# Shaping a minibinder against a calcium-binding protein

A tryptophan on a helix of the target, a calcium-binding protein, was the landmark of this site. Beside it lay a glutamine, two arginines and a long loop containing prolines and glycines. The binder was a miniprotein of 89 residues.

Target sequence: MAYSTSNPPVLITQGIAGFRIWKYESVDAATLVRVSGYFTNGWQLGMRANDIVFVTDTDSSNGTTIHTVNSASSSGVDLTDGLAVGTTDTD

Starting binder sequence: DYYYYFDYDSNRVEAYDEEYGITYYLYYEIDYYRDYLYISRTEDDYGNILYAQLPIDLKDIKEPEEFAAVFYDSNGNYLSILEFDVKLN

The predicted pose of the binder on its target:
């Protein structure tokens, strides 16, 4: 699957303080989503360096990773490798 | 597909979605101390109150710059995305 502008990352915060948190859900694995240029319109949507992005892979039992926007420009958006949210539930 | 001019003398722009035949009205405010533009209110031409996602840092607008606005209904469901160029007057 590939990024579609009709399934954009969703802005969770107002962005008033120059900081934004985004949520992105798709069938794509985080290793694909974090590749530079995956979000073809990320800059236009308002993604900027140091924003936080929650990436959920709906094909992986909704596995979630947390990323920082490493760089952003009109040429593309690049996410850091990310930190997996733990999925172990012993209780 | 649209050209929008944000200026200090008006507080609204109109965005037409050709695919669905709906006009969106985006009311905006400019925070001059933080150089930030944000959408304060969004509605369609039927009077429905919507949410628009369009965070603009004014420091990014030195020339015409393309931005994308994402529109959601009152329940948070995705409706549409429109691309437009932003200029400060």
């Amino acid at each position: 699957m590939a990024y579609s502008t009709s399934n954009p990352p969703v802005l969770i915060t107002q962005g008033i303080a120059g900081f934004r948190i985004w949520k992105y859900e798709s069938v794509d694995a985080a290793t694909l989503v974090r590749v530079s240029g995956y979000f073809t319109n990320g800059w236009q949507l308002g993604m900027r360096a140091n924003d936080i992005v929650f990436v959920t892979d709906t094909d992986s039992s909704n596995g979630t990773t947390i990323h920082t926007v490493n760089s952003a420009s009109s040429s593309g958006v690049d996410l850091t490798d990310g930190l997996a949210v733990g999925t172990t539930d012993t209780d | 597909d649209y050209y929008y001019y944000f200026d200090y003398d008006s507080n609204r722009v109109e965005a037409y979605d050709e695919e669905y035949g709906i006009t969106y009205y985006l009311y905006y405010e400019i925070d001059y101390y933080r150089d930030y533009l944000y959408i304060s209110r969004t509605e369609d031409d039927y009077g429905n109150i919507l949410y628009a996602q369009l965070p603009i840092d004014l420091k990014d607008i030195k020339e015409p710059e393309e931005f994308a606005a994402v529109f959601y209904d009152s329940n948070g469901n995705y409706l549409s995305i429109l691309e437009f160029d932003v200029k400060l007057n």

Every structure and every effect on binding described here came from computational prediction, not from measurement.

At the start, binder E65 hydrogen-bonded to that tryptophan, target W43, and binder A68 made a backbone hydrogen bond with target Q44. Binder Y36, Q53, P55, V70 and Y78 lay along the target's loop from S6 to I16. Each design was made from the best one so far, called the parent, and compared with it.

## The helix and the edges of the site

The first design combined D60S and F67A. Binder D60 had rested against target W43 and formed a salt bridge with R48, while binder F67 had grazed target Q44 and R48. Predicted affinity was essentially unchanged, and the parent stayed. S60 made no lasting contact and A67 only brushed Q44. However, binder E65 now paired with target R48 and binder E66 hydrogen-bonded to Q44, which may have compensated.

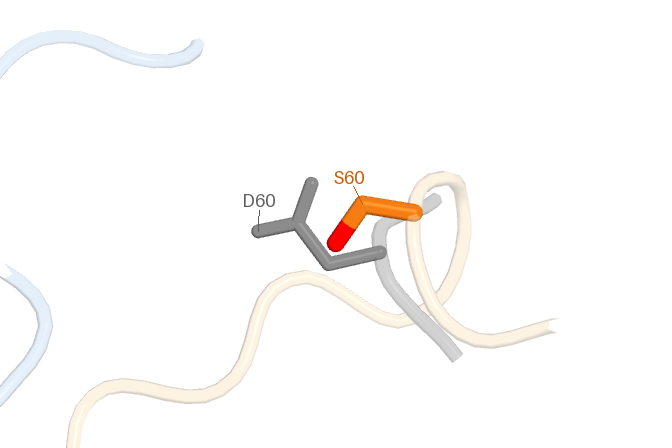
D60S, with the old binder laid onto the new pose and no target residue near enough to draw; close-ups show old side chains in gray, new ones in orange and target residues in blue. These views use one predicted model apiece and draw its polar contacts as dashes; a bond that most other predictions lack is treated as absent in the text.

R34A shortened a loop arginine that had only skimmed target I16. The calculation favored the edit, and this design became the parent. A34 had no consistent partner, but binder P55 gained contact with target W22 and L45. Removing a long, charged side chain may have let the surfaces settle closer.

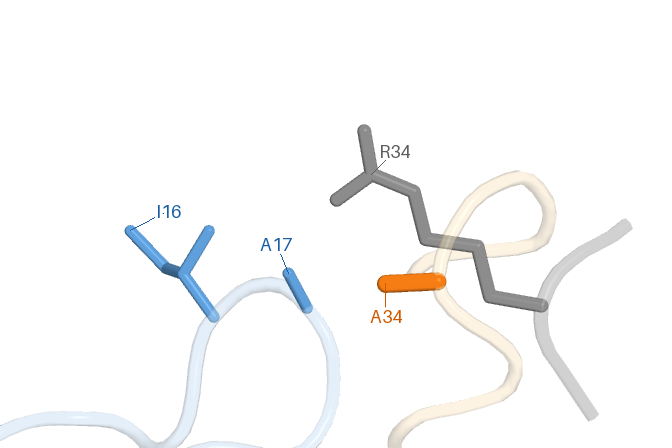
R34A beside target I16 and A17.

F67Y added a hydroxyl to the ring lying loosely by target Q44 and R48. The edit was predicted to impair binding and was dropped. The model could not place this binder reliably, so the cause remained uncertain.

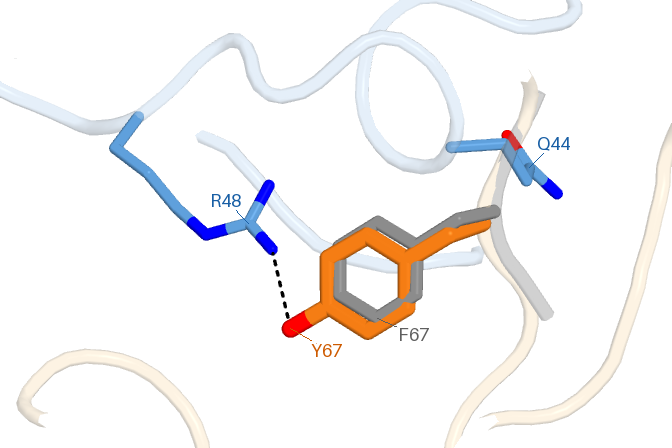
F67Y with target Q44 and R48.

F84I replaced a strand residue that had no regular contact with the target. The modelled interaction got stronger, and I84 was carried forward. It made no lasting contact either, and binder Y36 lost a hydrogen bond to the backbone of target Q14, so the contacts did not explain the gain.

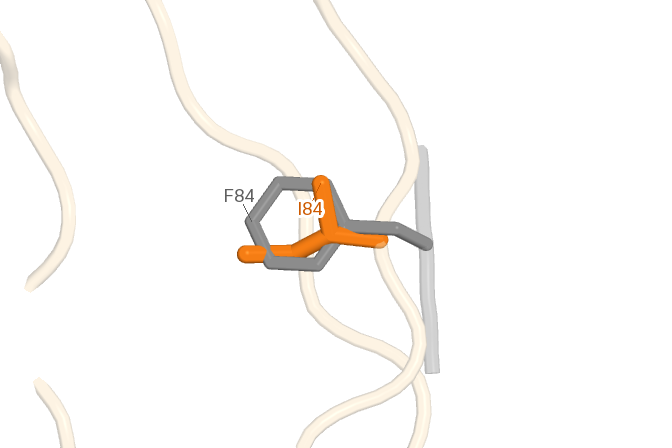
F84I, with no target residue close enough to be drawn.

## The proline-containing loop and its neighbors

Y72R and E83Y came together. Binder Y72 had lightly touched target P8 and V10, and E83 had had no stable partner. Predicted affinity was higher, giving a new parent. R72 hydrogen-bonded to the backbone of target P8 and P9 and leaned on V10, while Y83 lay against target N41 and hydrogen-bonded to it. Binder D57 also gained a salt bridge with target R20. Arginine's long reach and hydrogen-bond donors suit exposed backbone carbonyls, though either edit could have supplied the gain.

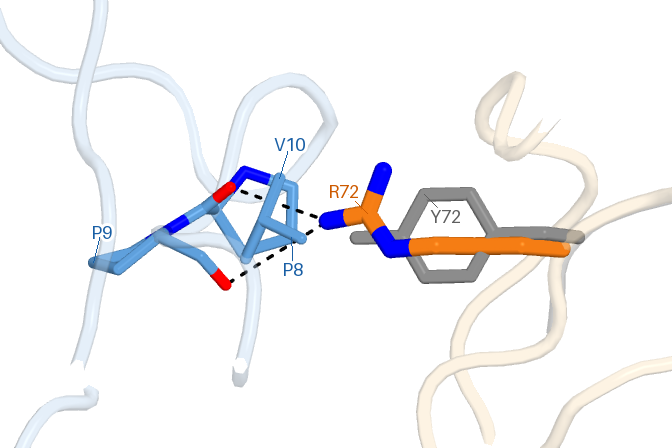
Y72R with target P8, P9 and V10.

The next design carried S40T, P55V and R72Y. Binder S40 had been away from the interface, P55 had nestled against target L11, R20 and W22, and R72 had held the loop backbone. The modelled interaction stayed about level, and the parent was kept. T40 found no partner, V55 met target L11, W22 and G46, and Y72 only grazed P8 and V10. A new salt bridge from binder E65 to target R48 may have offset the lost hydrogen bonds.

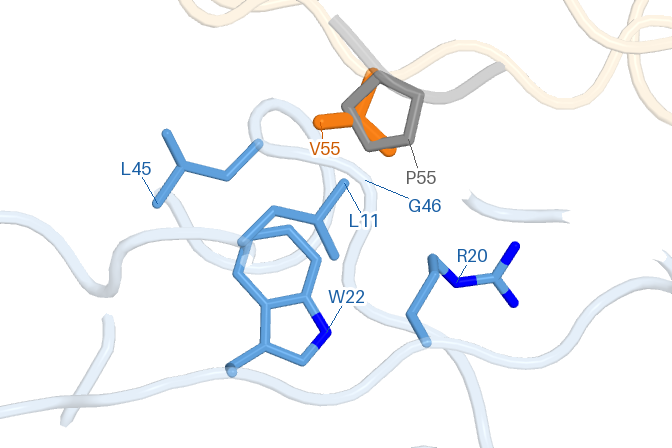
P55V among target L11, R20, W22, L45 and G46.

Q53N shortened a strand glutamine that had hydrogen-bonded to the backbone of target P9 and L11 and rested on V10 and L11. The calculation disfavored it, so Q53 remained. N53 kept only the contacts with L11, and the salt bridge from binder D57 to target R20 disappeared. The shorter amide probably could not span both backbone sites.

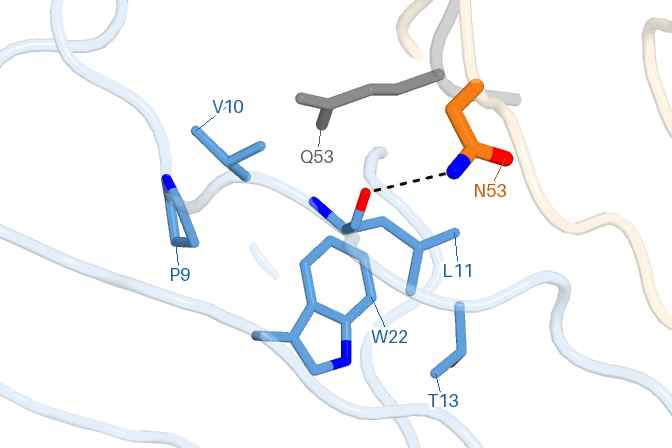
Q53N with target P9, V10, L11, T13 and W22.

P55S, F67M and A68V were tried together. Binder P55 had sat against target L11, R20 and W22, F67 had brushed Q44 and R48, and A68 had lain against Q44 and L45. Predicted affinity was lower, and none was kept. V68 preserved alanine's contacts, including the backbone bond, while M67 and S55 touched the target only lightly. A small polar serine plausibly covered the nonpolar patch poorly, but its effect was not isolated.

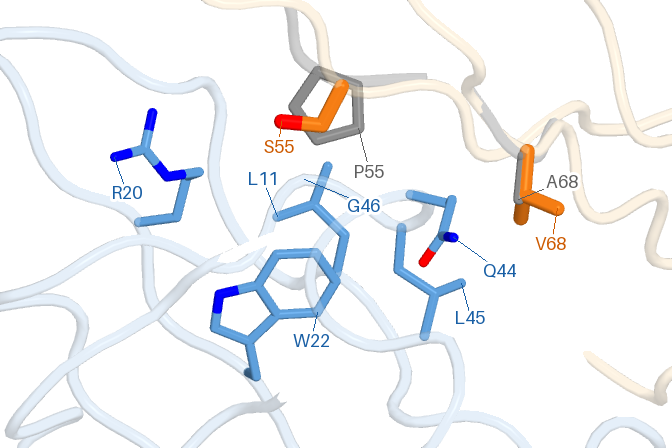
P55S and A68V with target L11, R20, W22, Q44, L45 and G46.

## The glycine-containing stretch and the central patch

A34W was paired with Y36L. In this parent, binder A34 touched target A17, and Y36 covered Q14 and G15 while hydrogen-bonding to the Q14 backbone. The modelled interaction got much weaker, and the pair was rejected. W34 found no lasting partner, L36 met target I16 instead, and the salt bridges to target R20 and R48 were lost. Extra bulk at 34, or the loss of a flat ring that suits glycine's exposed backbone, could have shifted the binder.

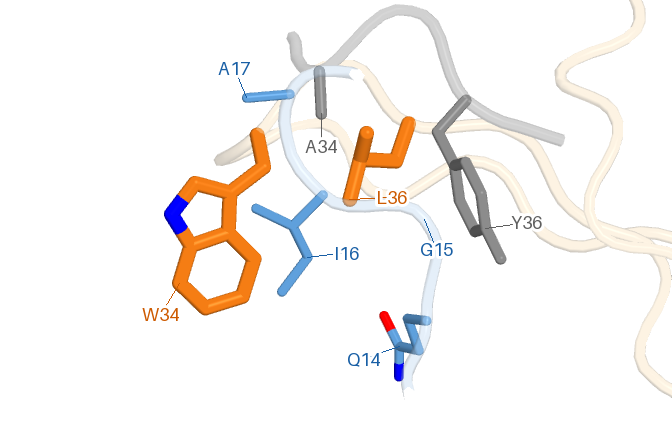
Y36L and A34W near target Q14, G15, I16 and A17, with the old binder laid onto the new pose.

P55T altered the loop proline that contacted target L11, R20 and W22. This was predicted to impair binding, so proline stayed. T55 lay against target Q14 and G15 instead, hydrogen-bonding to the Q14 backbone, and binder Q53 lost its hold on target P9 and V10. The new bond apparently did not repay leaving the original patch.

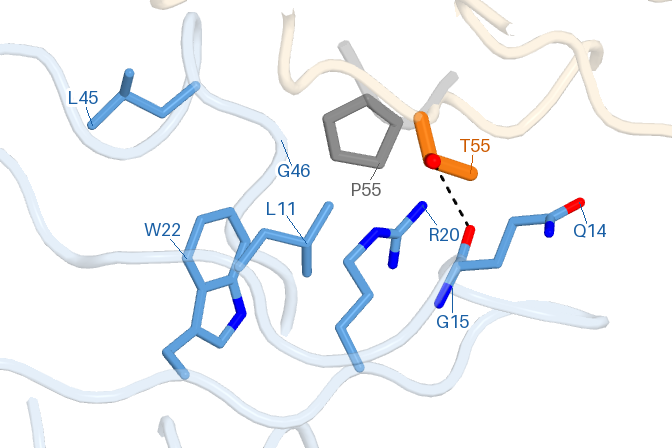
P55T with target L11, Q14, G15, R20, W22, L45 and G46.

Y36V, D60M and V70H changed the binder's contacts with target Q14 and G15, R48 and P8, respectively. Predicted affinity fell sharply, and the design was discarded. No trustworthy arrangement of the complex emerged, so the loss could not be traced to one edit.

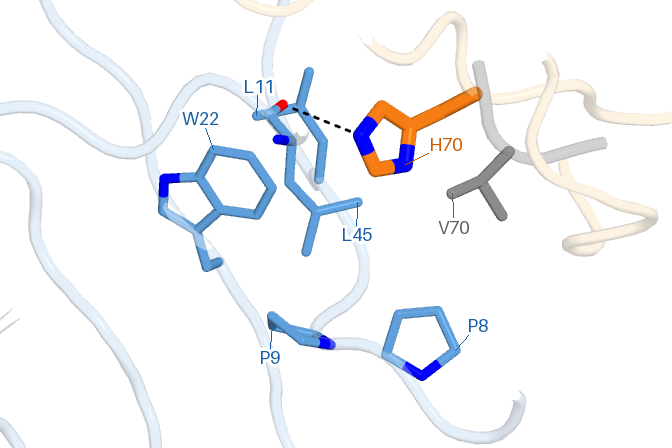
V70H with target P8, P9, L11, W22 and L45.

## The flanks and the arginines

F67L exchanged the ring that skimmed target Q44 and R48 for a branched chain. The design was disfavored by the calculation and set aside. L67 made the same faint contacts, but binder D57 lost its salt bridge to target R20. The effect was probably indirect, and since alanine had been tolerated alongside D60S, size alone did not explain it.

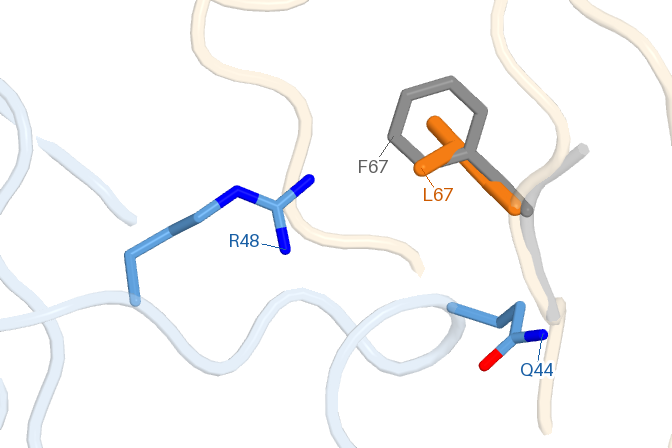
F67L beside target Q44 and R48.

D57T, E66I and R72Q formed the next design. Binder D57 had paired with target R20, E66 had grazed Q44, and R72 had bonded to the P8 and P9 backbone. Together they were predicted to impair binding severely, and the parent stood. T57 lost the salt bridge, Q72 only brushed target V10, and I66 remained marginal. Giving up polar anchors in separate places was the likely cost.

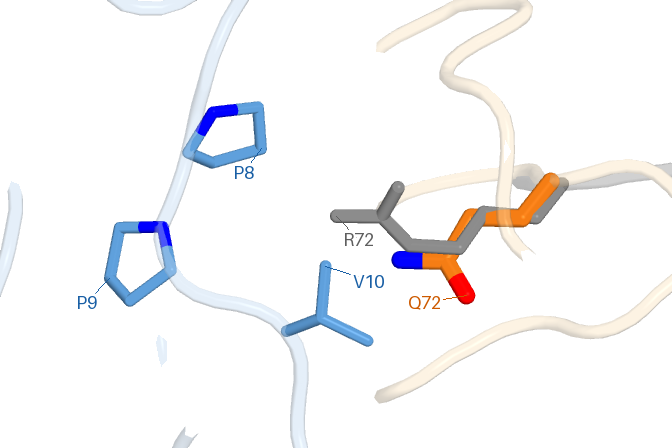
R72Q with target P8, P9 and V10.

Q53Y put an aromatic ring where glutamine had gripped the backbone of target P9 and L11. Predicted affinity was far lower, and Q53 was retained. Y53 scarcely reached L11, and the binder's contacts from P55 to target W22, D57 to R20 and A68 to L45 vanished. The ring could not reproduce the amide's bonds and may have wedged the surfaces apart.

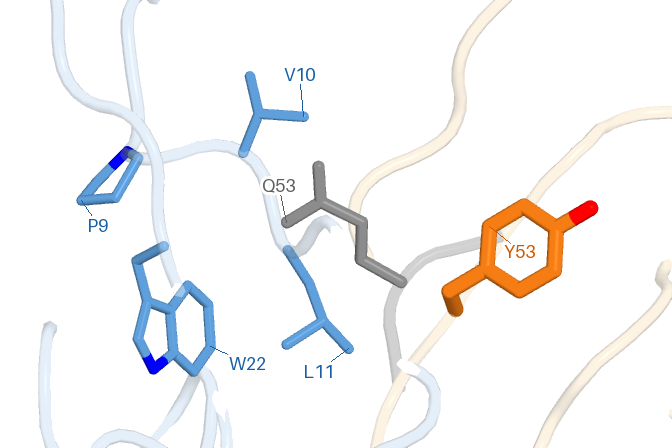
Q53Y with target P9, V10, L11 and W22.

D57E, I61L and E66Q were each conservative. Binder D57 had bridged to target R20, I61 had lacked a partner, and E66 had lightly touched Q44. The modelled interaction strengthened, and all three entered the parent. E57 kept the salt bridge, while L61 and Q66 added no contacts. Elsewhere, binder Y36 gained target I16 and binder Y38 gained G15. The longer acid may have allowed a better fit, though it was not tested alone.

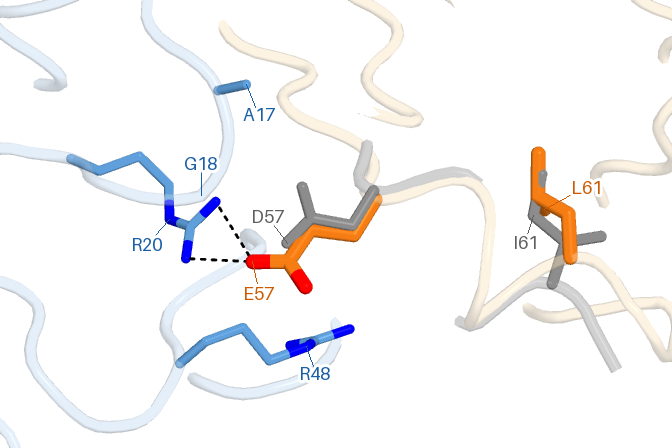
D57E and I61L with target A17, G18, R20 and R48.

## Along the target's long loop

I39V trimmed a strand residue that had only grazed target Q14. The calculation strongly disfavored it, and I39 stayed. V39 lost that touch, binder Y36 and Y38 left target G15, and binder Q53 left V10, although binder E57 gained a bond to the target's G18 backbone. Isoleucine may have helped position the neighboring tyrosines.

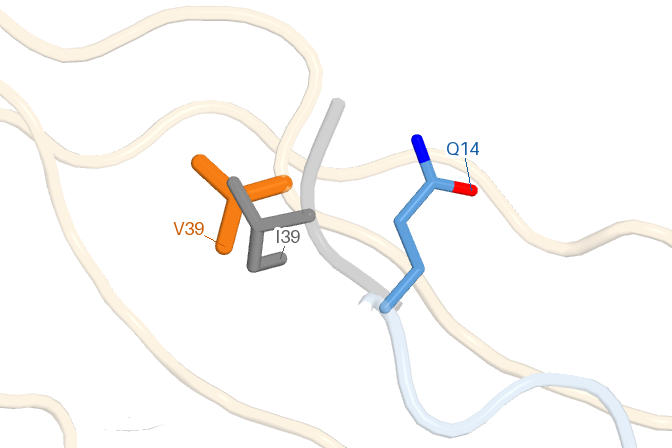
I39V near target Q14.

R72A removed the side chain that bonded to the backbone of target P8 and P9 and rested on V10. The modelled interaction became far weaker, so the edit was dropped. A72 made no lasting contact and binder Y38 lost target G15, while binder E57 again reached the G18 backbone. This isolated arginine's value over alanine. Since tyrosine had been tolerated in combination, bulk may have mattered as well as hydrogen bonding.

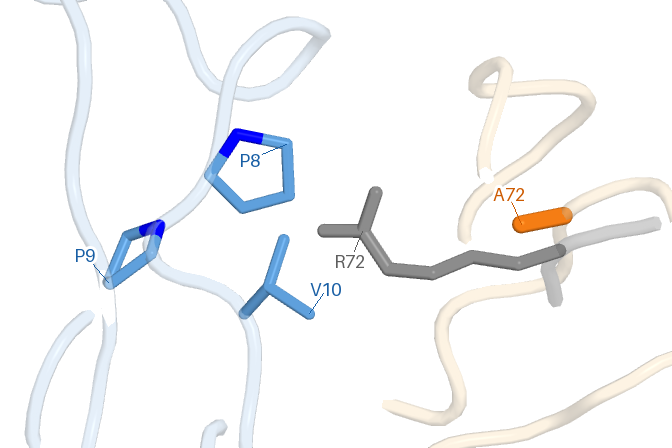
R72A with target P8, P9 and V10.

P55I placed a larger hydrophobic residue at the contact with target L11, R20 and W22. Predicted affinity dropped steeply, and the parent was unchanged. I55 touched L11 and Q14 but neither R20 nor W22, suggesting that shape mattered beyond nonpolar character.

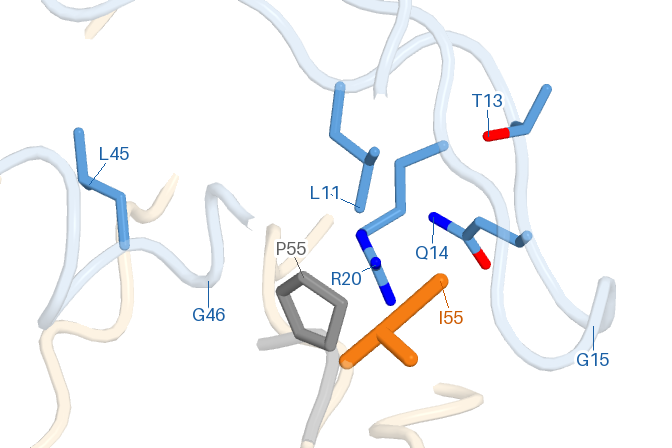
P55I with target L11, T13, Q14, G15, R20, L45 and G46.

I39V was then combined with P55M, changing the light touch on target Q14 and the contact with L11, R20 and W22. The pair was predicted to impair binding and was not adopted. V39 had no partner, and binder Y36 and Y38 again lost target G15. M55 reached target L11, G15, R20 and G46 but missed W22, and binder Y36 gained a hydrogen bond to Q14. These new contacts may explain why the loss was milder than with I39V alone.

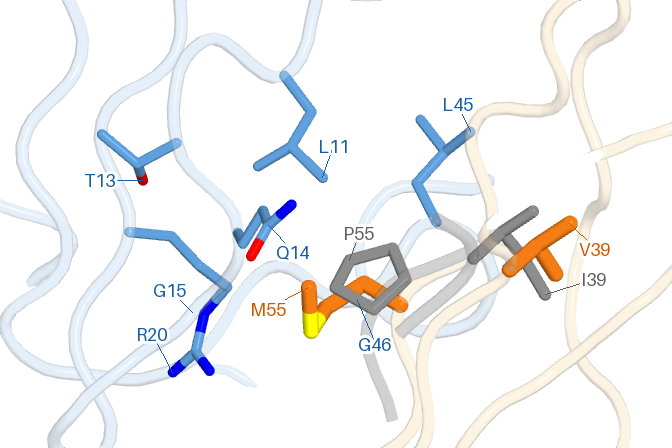
P55M and I39V with target L11, T13, Q14, G15, R20, L45 and G46.

## The whole interface

The best design carried R34A, D57E, I61L, E66Q, Y72R, E83Y and F84I. Its predicted affinity was far higher than that of the start, and its interface was modelled with confidence.

Final binder sequence: DYYYYFDYDSNRVEAYDEEYGITYYLYYEIDYYADYLYISRTEDDYGNILYAQLPIELKDLKEPEQFAAVFRDSNGNYLSILYIDVKLN

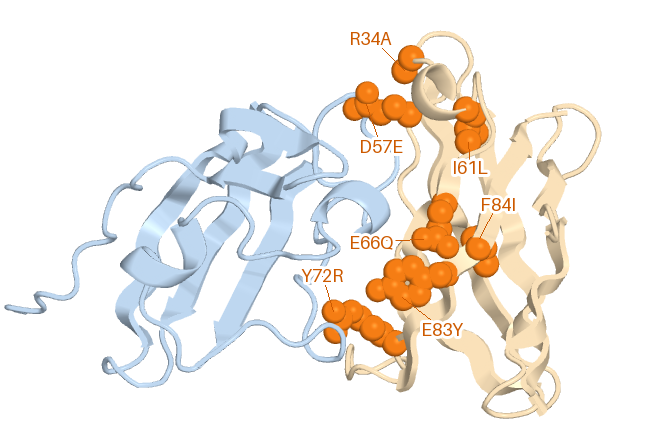
The final complex, with the target in pale blue, the binder in pale orange and side chains that differ from the start as orange spheres.

The predictions favored a binder that held the backbone of the target's long loop, with glutamine at 53 bonding to P9 and L11, and arginine at 72 bonding to P8 and P9. They favored a compact nonpolar residue at binder 55, with proline the best supported, against target L11, R20 and W22. Over target Q14 to A17, the preferred arrangement had binder tyrosines at 36 and 38, alanine at 34 and isoleucine at 39.

Acids at binder 57 and 60 met target R20 and R48, although D60 appeared dispensable when E65 took over. Binder E65 and A68 held the helix at target W43 and Q44, Y83 bonded to target N41, and V70 and Y78 covered target P8.

The calculations argued against a shorter or aromatic residue at binder 53, alanine at 72, and polar or larger replacements at 55. They also disfavored valine at 39 and tyrosine or leucine at 67, where even slight contact with the target did not make a position safe to change.